Client: Which surface does this minibinder cover on its target, a YhcH/YjgK/YiaL family protein from Lactobacillaceae?

The target sequence is: MFISNKSDSTATFLSNIPALKPVFDFLKNTDLSSLELGKHDISAGIFANVQEYDTKEEKLGRWESHKKYIDFQYIISGQERIKTTSNSKLTLKDDELDKKDALYYEKYQGSTSLIELHQDDFGVFLPEDAHEACLNLDSVSHVKKAVIKIPYSLLF

The starting binder is: NEEERERMLVQLFKLMLEIARMYEYYHRRRDANADDEDVAEENEQIMQALAQMFQMVLAMYQRVKRQ

Consultant: Its two helices cover a largely hydrophobic patch formed by target Phe2, Phe13, Ile17, Leu126, Leu155 and Phe156, flanked by the acidic Asp8 and Glu128. All structures and binding outcomes here are computed predictions, not measurements.

Client: Can you tell me whether changing binder Glu6 to Asp, Phe13 to Leu, Arg21 to Glu and Phe54 to Leu damages the interface?

Consultant: Yes, predicted binding suffers badly. Binder Leu13 keeps target Ile17 and Leu155 but no longer reaches Leu20 or Leu126, while binder position 54 loses target Ile17. Removing both rings plausibly leaves the patch underfilled, though no single replacement can be blamed.

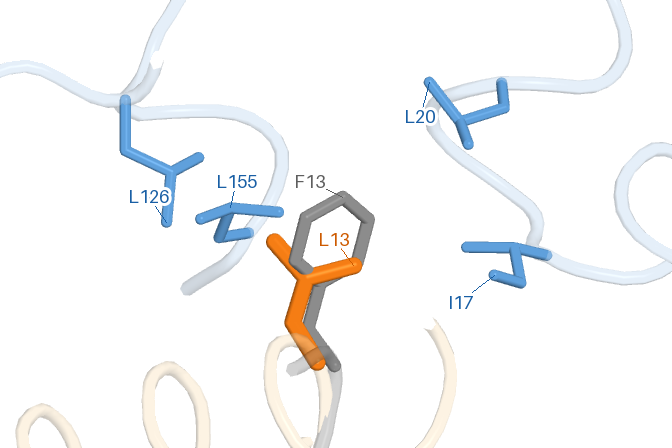
Binder Phe13 to Leu, with the old side chain gray, the new one orange, and target Ile17, Leu20, Leu126 and Leu155 blue. The close-ups each come from a single predicted structure, whose polar contacts are dashed; the text goes by what most predictions agree on, which may be fewer bonds.

Client: Could Lys65 to Ala cost the binder some grip?

Consultant: No, the modelled grip stays about the same. Lysine's hydrogen bond to the target Leu154 backbone and its packing against Phe156 both vanish, so they seem dispensable. The starting design remains the current lead.

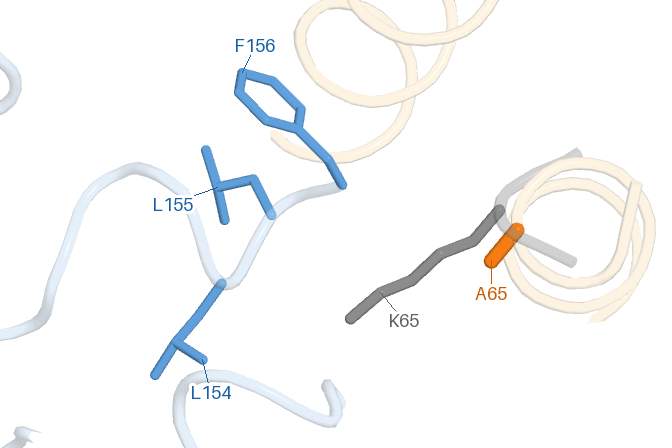
Binder Lys65 to Ala beside target Leu154, Leu155 and Phe156.

Client: What happens to affinity with binder Val10 to Pro, Tyr23 to Glu, Arg28 to Ile and Lys65 to Phe?

Consultant: Predicted affinity falls sharply. The salt bridge from binder Arg28 to target Asp8 disappears, while binder Phe65 trades a hydrogen bond for packing against target Leu155. Proline still touches target Phe156, but may disrupt the binder's first helix.

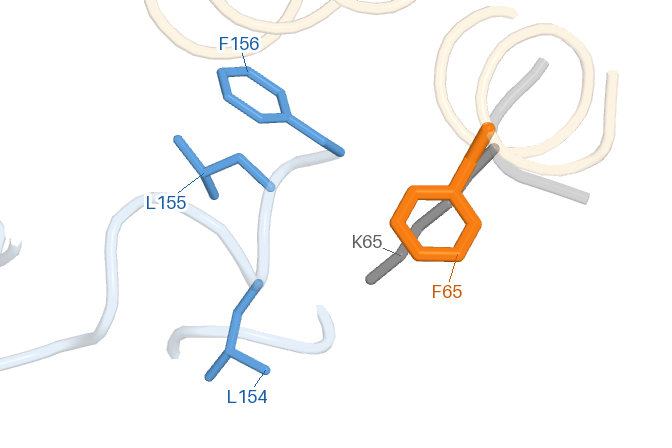
Binder Lys65 to Phe beside target Leu154, Leu155 and Phe156.

Client: Does binder Phe54 to Ile damage the interface?

Consultant: Yes, binding is expected to suffer. This second-helix position keeps target Phe13 but loses Ile17. A short, branched side chain probably fits against the target's phenylalanine less well than a broad ring does.

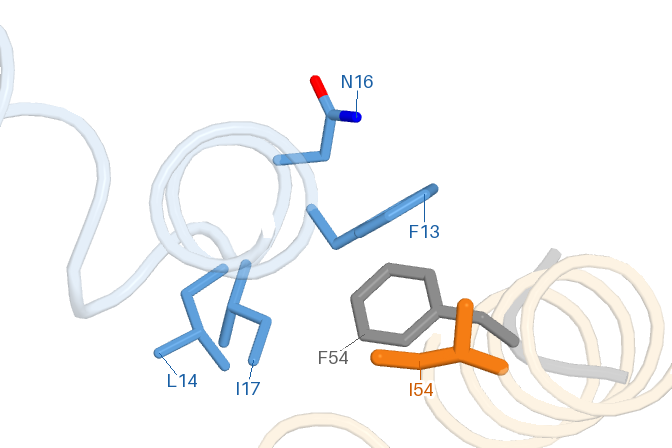
Binder Phe54 to Ile near target Phe13 and Ile17.

Client: Could Arg5 to Tyr, Leu9 to Ile, Phe13 to Tyr and Glu24 to Lys loosen the binder's grip?

Consultant: Yes, the predicted grip loosens greatly, and this candidate cannot be placed reliably. Binder Phe13 normally sits among hydrophobic target residues, where a hydroxyl could be costly to bury, and binder Glu24 hydrogen-bonds to target Ser9. The cause remains uncertain.

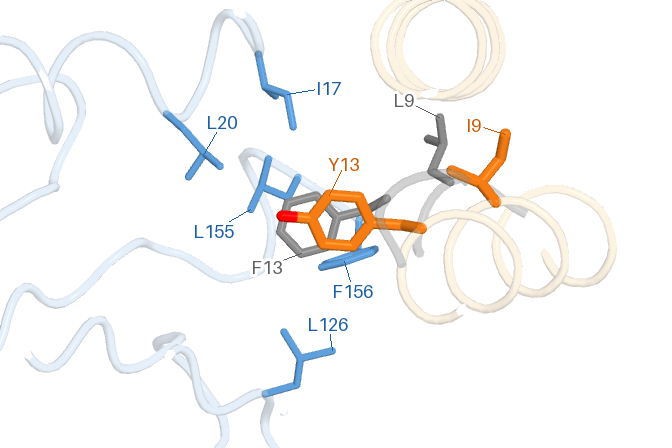
Binder Phe13 to Tyr and Leu9 to Ile with target Ile17, Leu20, Leu126, Leu155 and Phe156.

Client: How does affinity respond to binder Glu6 to Val?

Consultant: It falls steeply in the prediction, leaving no trustworthy pose. Glutamate lies against target Phe156, a contact that hardly explains so large an effect. Losing the charge or adding a branched side chain early in the helix may matter.

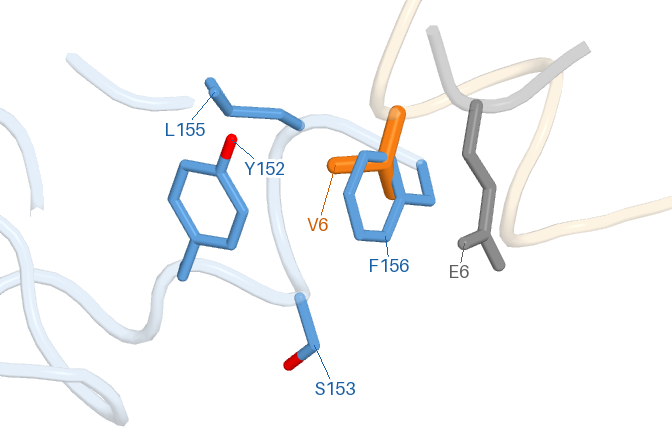
Binder Glu6 to Val, laid onto the earlier design's pose, near target Tyr152, Leu155 and Phe156.

Client: Would binder Glu24 to Asn harm the interface?

Consultant: No, predicted binding holds. Asparagine keeps target Thr10 and gives up hydrogen bonding to Ser9, but also removes a negative charge beside target Asp8. Those effects may cancel.

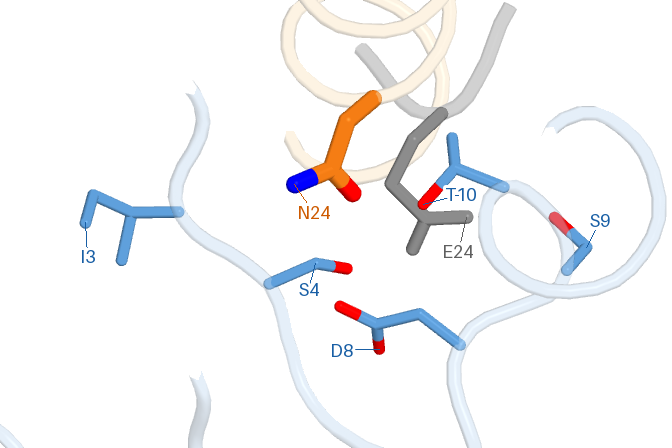
Binder Glu24 to Asn near target Asp8, Ser9 and Thr10.

Client: Might Glu6 to Asp, Val10 to Ile, Tyr23 to Leu and Arg28 to His cost the binder grip?

Consultant: No, the computed grip is much as before. Binder Ile10 adds target Tyr152, binder Leu23 keeps target Phe13 but loses Ser9, and histidine only grazes target Asp8. That salt bridge appears expendable in this combination. The current lead is unchanged.

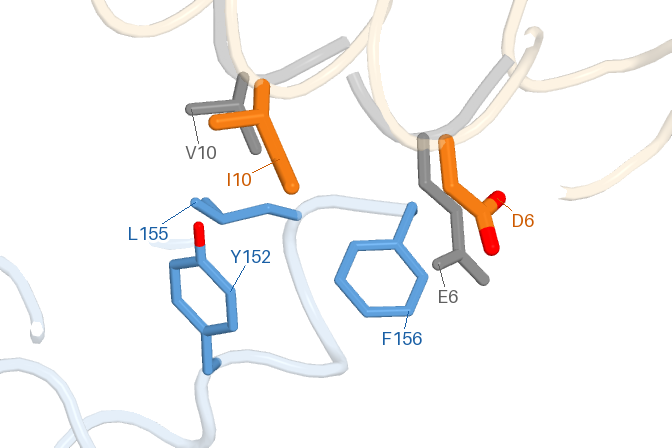
Binder Val10 to Ile and Glu6 to Asp with target Tyr152, Leu155 and Phe156.

Client: What becomes of affinity with binder Tyr23 to Val, Phe54 to Met, Tyr61 to Thr and Lys65 to Ile?

Consultant: Modelled affinity drops a long way. Methionine still meets target Phe13 and Ile17, but threonine loses tyrosine's packing against target Pro18 and its hydrogen bond to the Leu155 backbone. Valine loses target Ser9, and isoleucine scarcely reaches the target. These losses may add up.

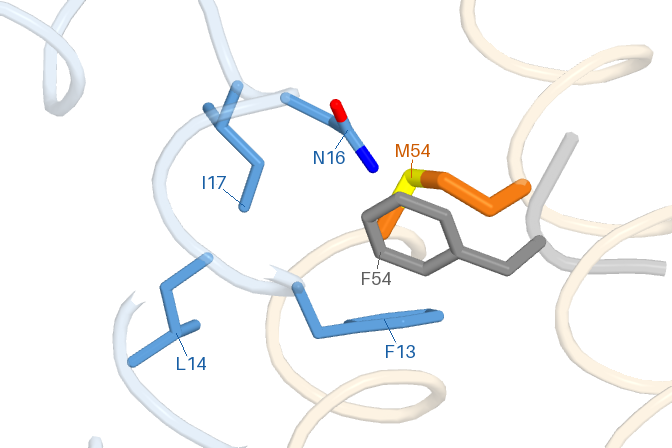
Binder Phe54 to Met near target Phe13 and Ile17.

Client: Is the interface damaged by binder Val10 to Tyr, Lys14 to Arg, Tyr61 to Val and Gln62 to Tyr?

Consultant: Yes, binding is predicted to suffer. Binder Tyr10 gains a hydrogen bond to target Glu128, arginine preserves the salt bridge there, and binder Tyr62 covers target Pro18. Yet binder position 61 again loses its hold, which suggests that its tyrosine matters, without isolating it.

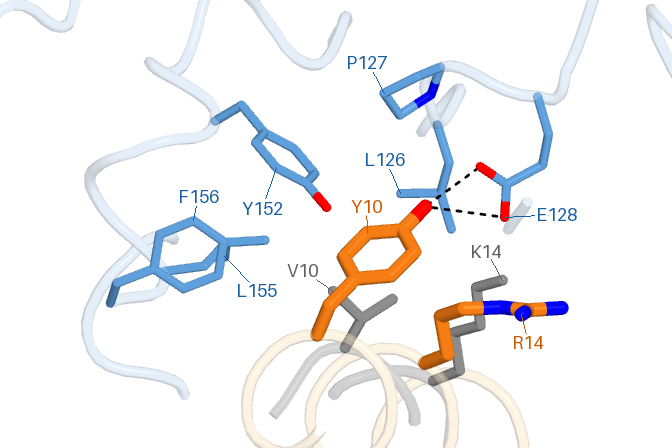
Binder Val10 to Tyr and Lys14 to Arg with target Leu126, Glu128, Tyr152 and Leu155.

Client: Could Tyr23 to Arg, Glu24 to Asp, Leu58 to Arg and Lys65 to Met weaken the binder's grip?

Consultant: Yes, the expected grip loosens. The arginines hydrogen-bond to target Ser9 and the Asn16 backbone. However, binder Asp24 loses glutamate's bonding to target Ser9 while staying near Asp8, possibly keeping the repulsion without the compensation.

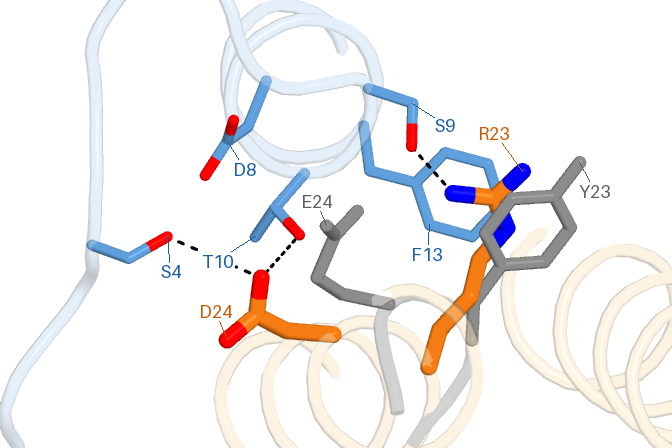
Binder Glu24 to Asp and Tyr23 to Arg with target Asp8, Ser9, Thr10 and Phe13.

Client: What does binder Met16 to Leu do to affinity?

Consultant: Predicted affinity holds steady. Both side chains rest against target Ile17, which seems to accept either similarly sized hydrophobic partner. The starting design is still the current lead.

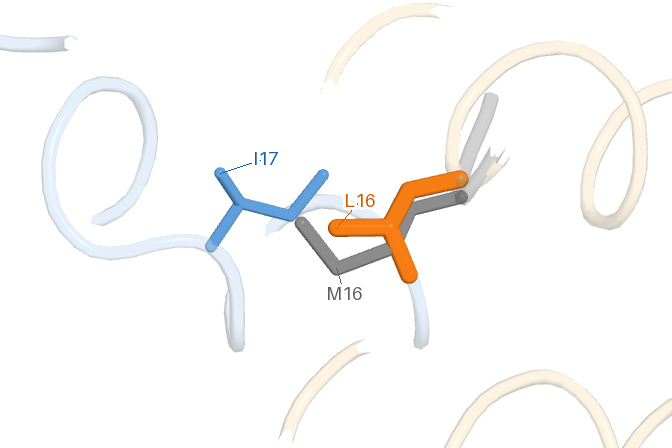
Binder Met16 to Leu beside target Ile17.

Client: Do binder Glu6 to Trp, Phe54 to Tyr, Tyr61 to Ala and Lys65 to Trp damage the interface?

Consultant: Yes, computed binding suffers severely, with no dependable placement to interpret. The tryptophans might crowd target Phe156, which both original residues touch, and alanine cannot supply tyrosine's hydrogen bond to target Leu155.

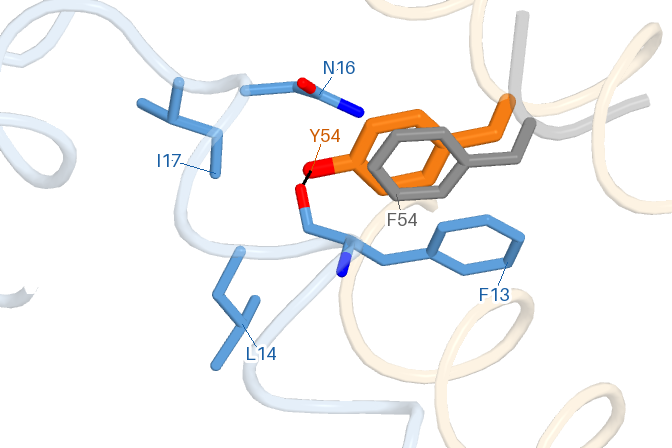
Binder Phe54 to Tyr near target Phe13 and Ile17.

Client: Could Leu17 to Ala cost the binder some of its hold?

Consultant: No, the predicted grip tightens, making this candidate the current lead. Alanine keeps target Phe2 and releases Leu14. Binder Phe13 now also reaches target Phe2, and the binder Ala20 backbone hydrogen-bonds to target Thr10, although binder Phe54 loses target Ile17. A smaller side chain probably lets the first helix settle more snugly.

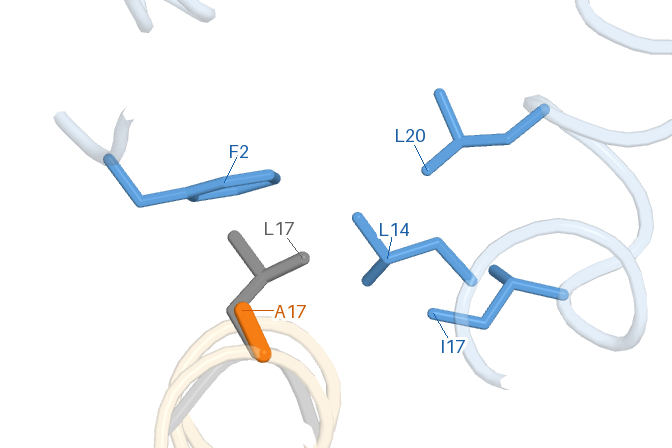
Binder Leu17 to Ala with target Phe2, Leu14, Ile17 and Leu20.

Client: With binder Ala17 carried forward, what happens to affinity on adding Arg5 to Glu, Glu24 to Gly, Arg28 to Lys and Leu58 to Pro?

Consultant: Expected affinity plunges, and no reliable pose emerges. Glycine removes the side chain that bonds to target Ser9, and proline enters the second helix near target Asn16. Both tend to destabilize helices, so the binder's fold may be affected.

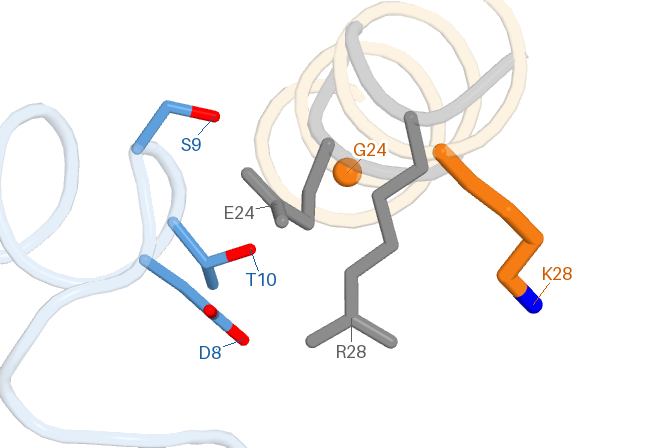
Binder Arg28 to Lys and Glu24 to Gly, laid onto the earlier design's pose, near target Asp8, Ser9 and Thr10.

Client: Would binder Leu9 to Ala, Met16 to Leu, His27 to Glu and Lys65 to Ile damage the interface?

Consultant: No, predicted binding benefits, and all four join the current lead. Binder Glu27 hydrogen-bonds to target Ser9, which histidine only brushes, while binder Glu24 moves its bonding to target Thr10. Isoleucine gives up lysine's hydrogen bond but spans target Pro18 and Phe156. Alanine and leucine keep target Phe156 and Ile17, respectively. Better polar pairing and packing may both contribute, but the credit cannot be divided.

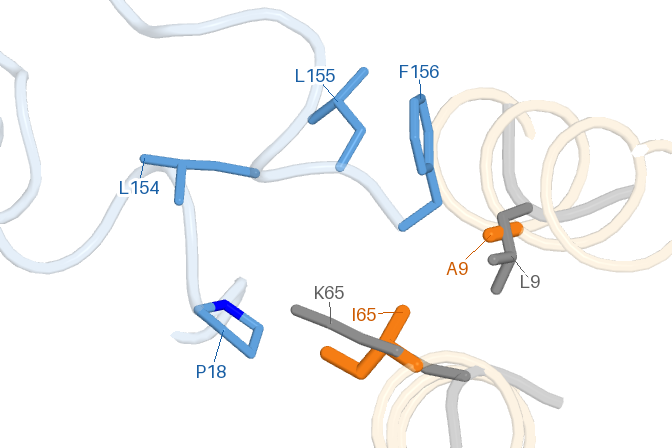
Binder Lys65 to Ile and Leu9 to Ala with target Pro18, Leu154, Leu155 and Phe156.

Client: Could Ala17 to Met cost this binder grip?

Consultant: Yes, the modelled grip loosens. Methionine reaches target Val124 as well as Phe2, but binder Phe13 loses target Phe2, and binder Ala20 loses its backbone bond to target Thr10. The contacts that accompany alanine thus disappear, supporting the idea that bulk here props the helix away.

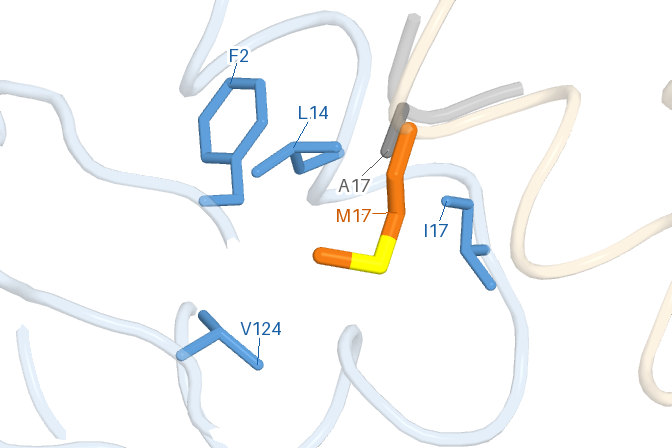
Binder Ala17 to Met with target Phe2, Leu14, Ile17 and Val124.

Client: What happens to affinity with binder Glu6 to Asp alone?

Consultant: It is predicted to hold steady, so the current lead keeps glutamate. Aspartate still lies against target Phe156, though binder Val10 loses target Leu155. Given the valine result, this position may prefer an acidic residue of either length.

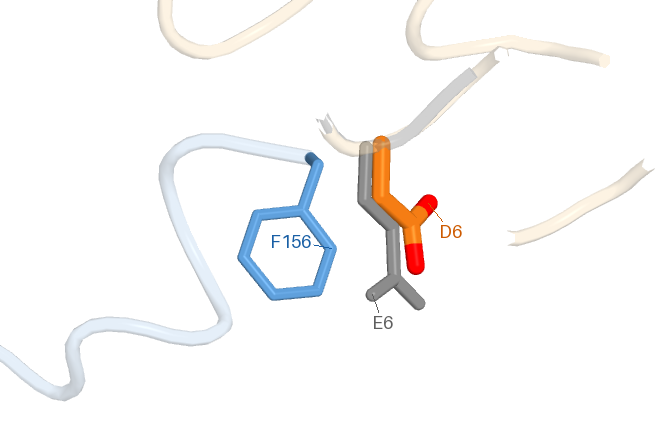
Binder Glu6 to Asp beside target Phe156.

Client: Does binder Phe54 to Met, by itself, harm the interface?

Consultant: Yes, predicted binding suffers. Methionine still touches target Phe13, but binder Ala51 no longer does. As with isoleucine, hydrophobicity alone seems a poor substitute for the ring.

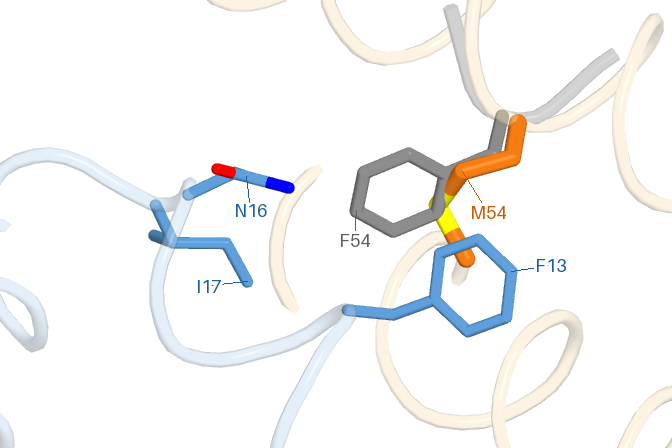
Binder Phe54 to Met near target Phe13, Asn16 and Ile17.

Client: Which design comes out best overall?

Consultant: The current lead, carrying Leu9 to Ala, Met16 to Leu, Leu17 to Ala, His27 to Glu and Lys65 to Ile. It is predicted to bind far better than the start, with a confidently modelled interface.

Its sequence is: NEEERERMAVQLFKLLAEIARMYEYYERRRDANADDEDVAEENEQIMQALAQMFQMVLAMYQRVIRQ

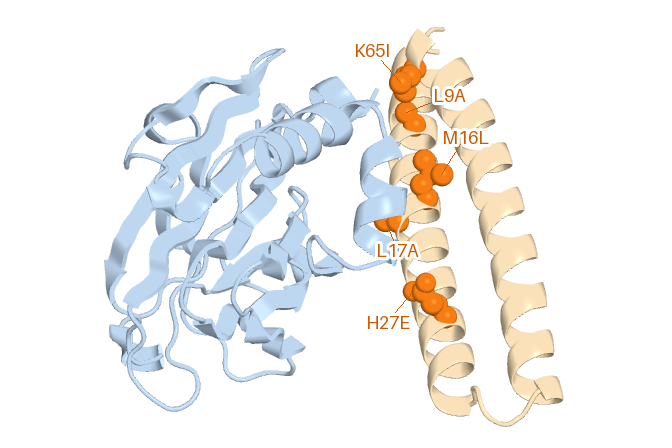
The whole final complex, with the target pale blue, the binder pale orange and side chains that differ from the start as orange spheres.

Client: So what does this target want from a binder?

Consultant: The predictions favor aromatic rings on the hydrophobic patch, with a small residue nearby. Binder Phe13 sits among target Phe2, Ile17, Leu20, Leu126 and Leu155, binder Phe54 meets target Phe13, and binder Tyr61 links target Pro18 and Leu155. Single replacements support binder Phe54 and Ala17, whereas the case for binder Phe13 and Tyr61 rests on grouped changes.

Around that core, they favor an acidic binder residue 6 and hydrogen-bond partners for target Ser9 and Thr10, here binder Glu27 and Glu24. Binder Lys14 pairs with target Glu128, while binder positions 16 and 65 allow some variation. They disfavor bulk at binder position 17, valine at 6, loss of the core rings and, less certainly, proline or glycine within the helices.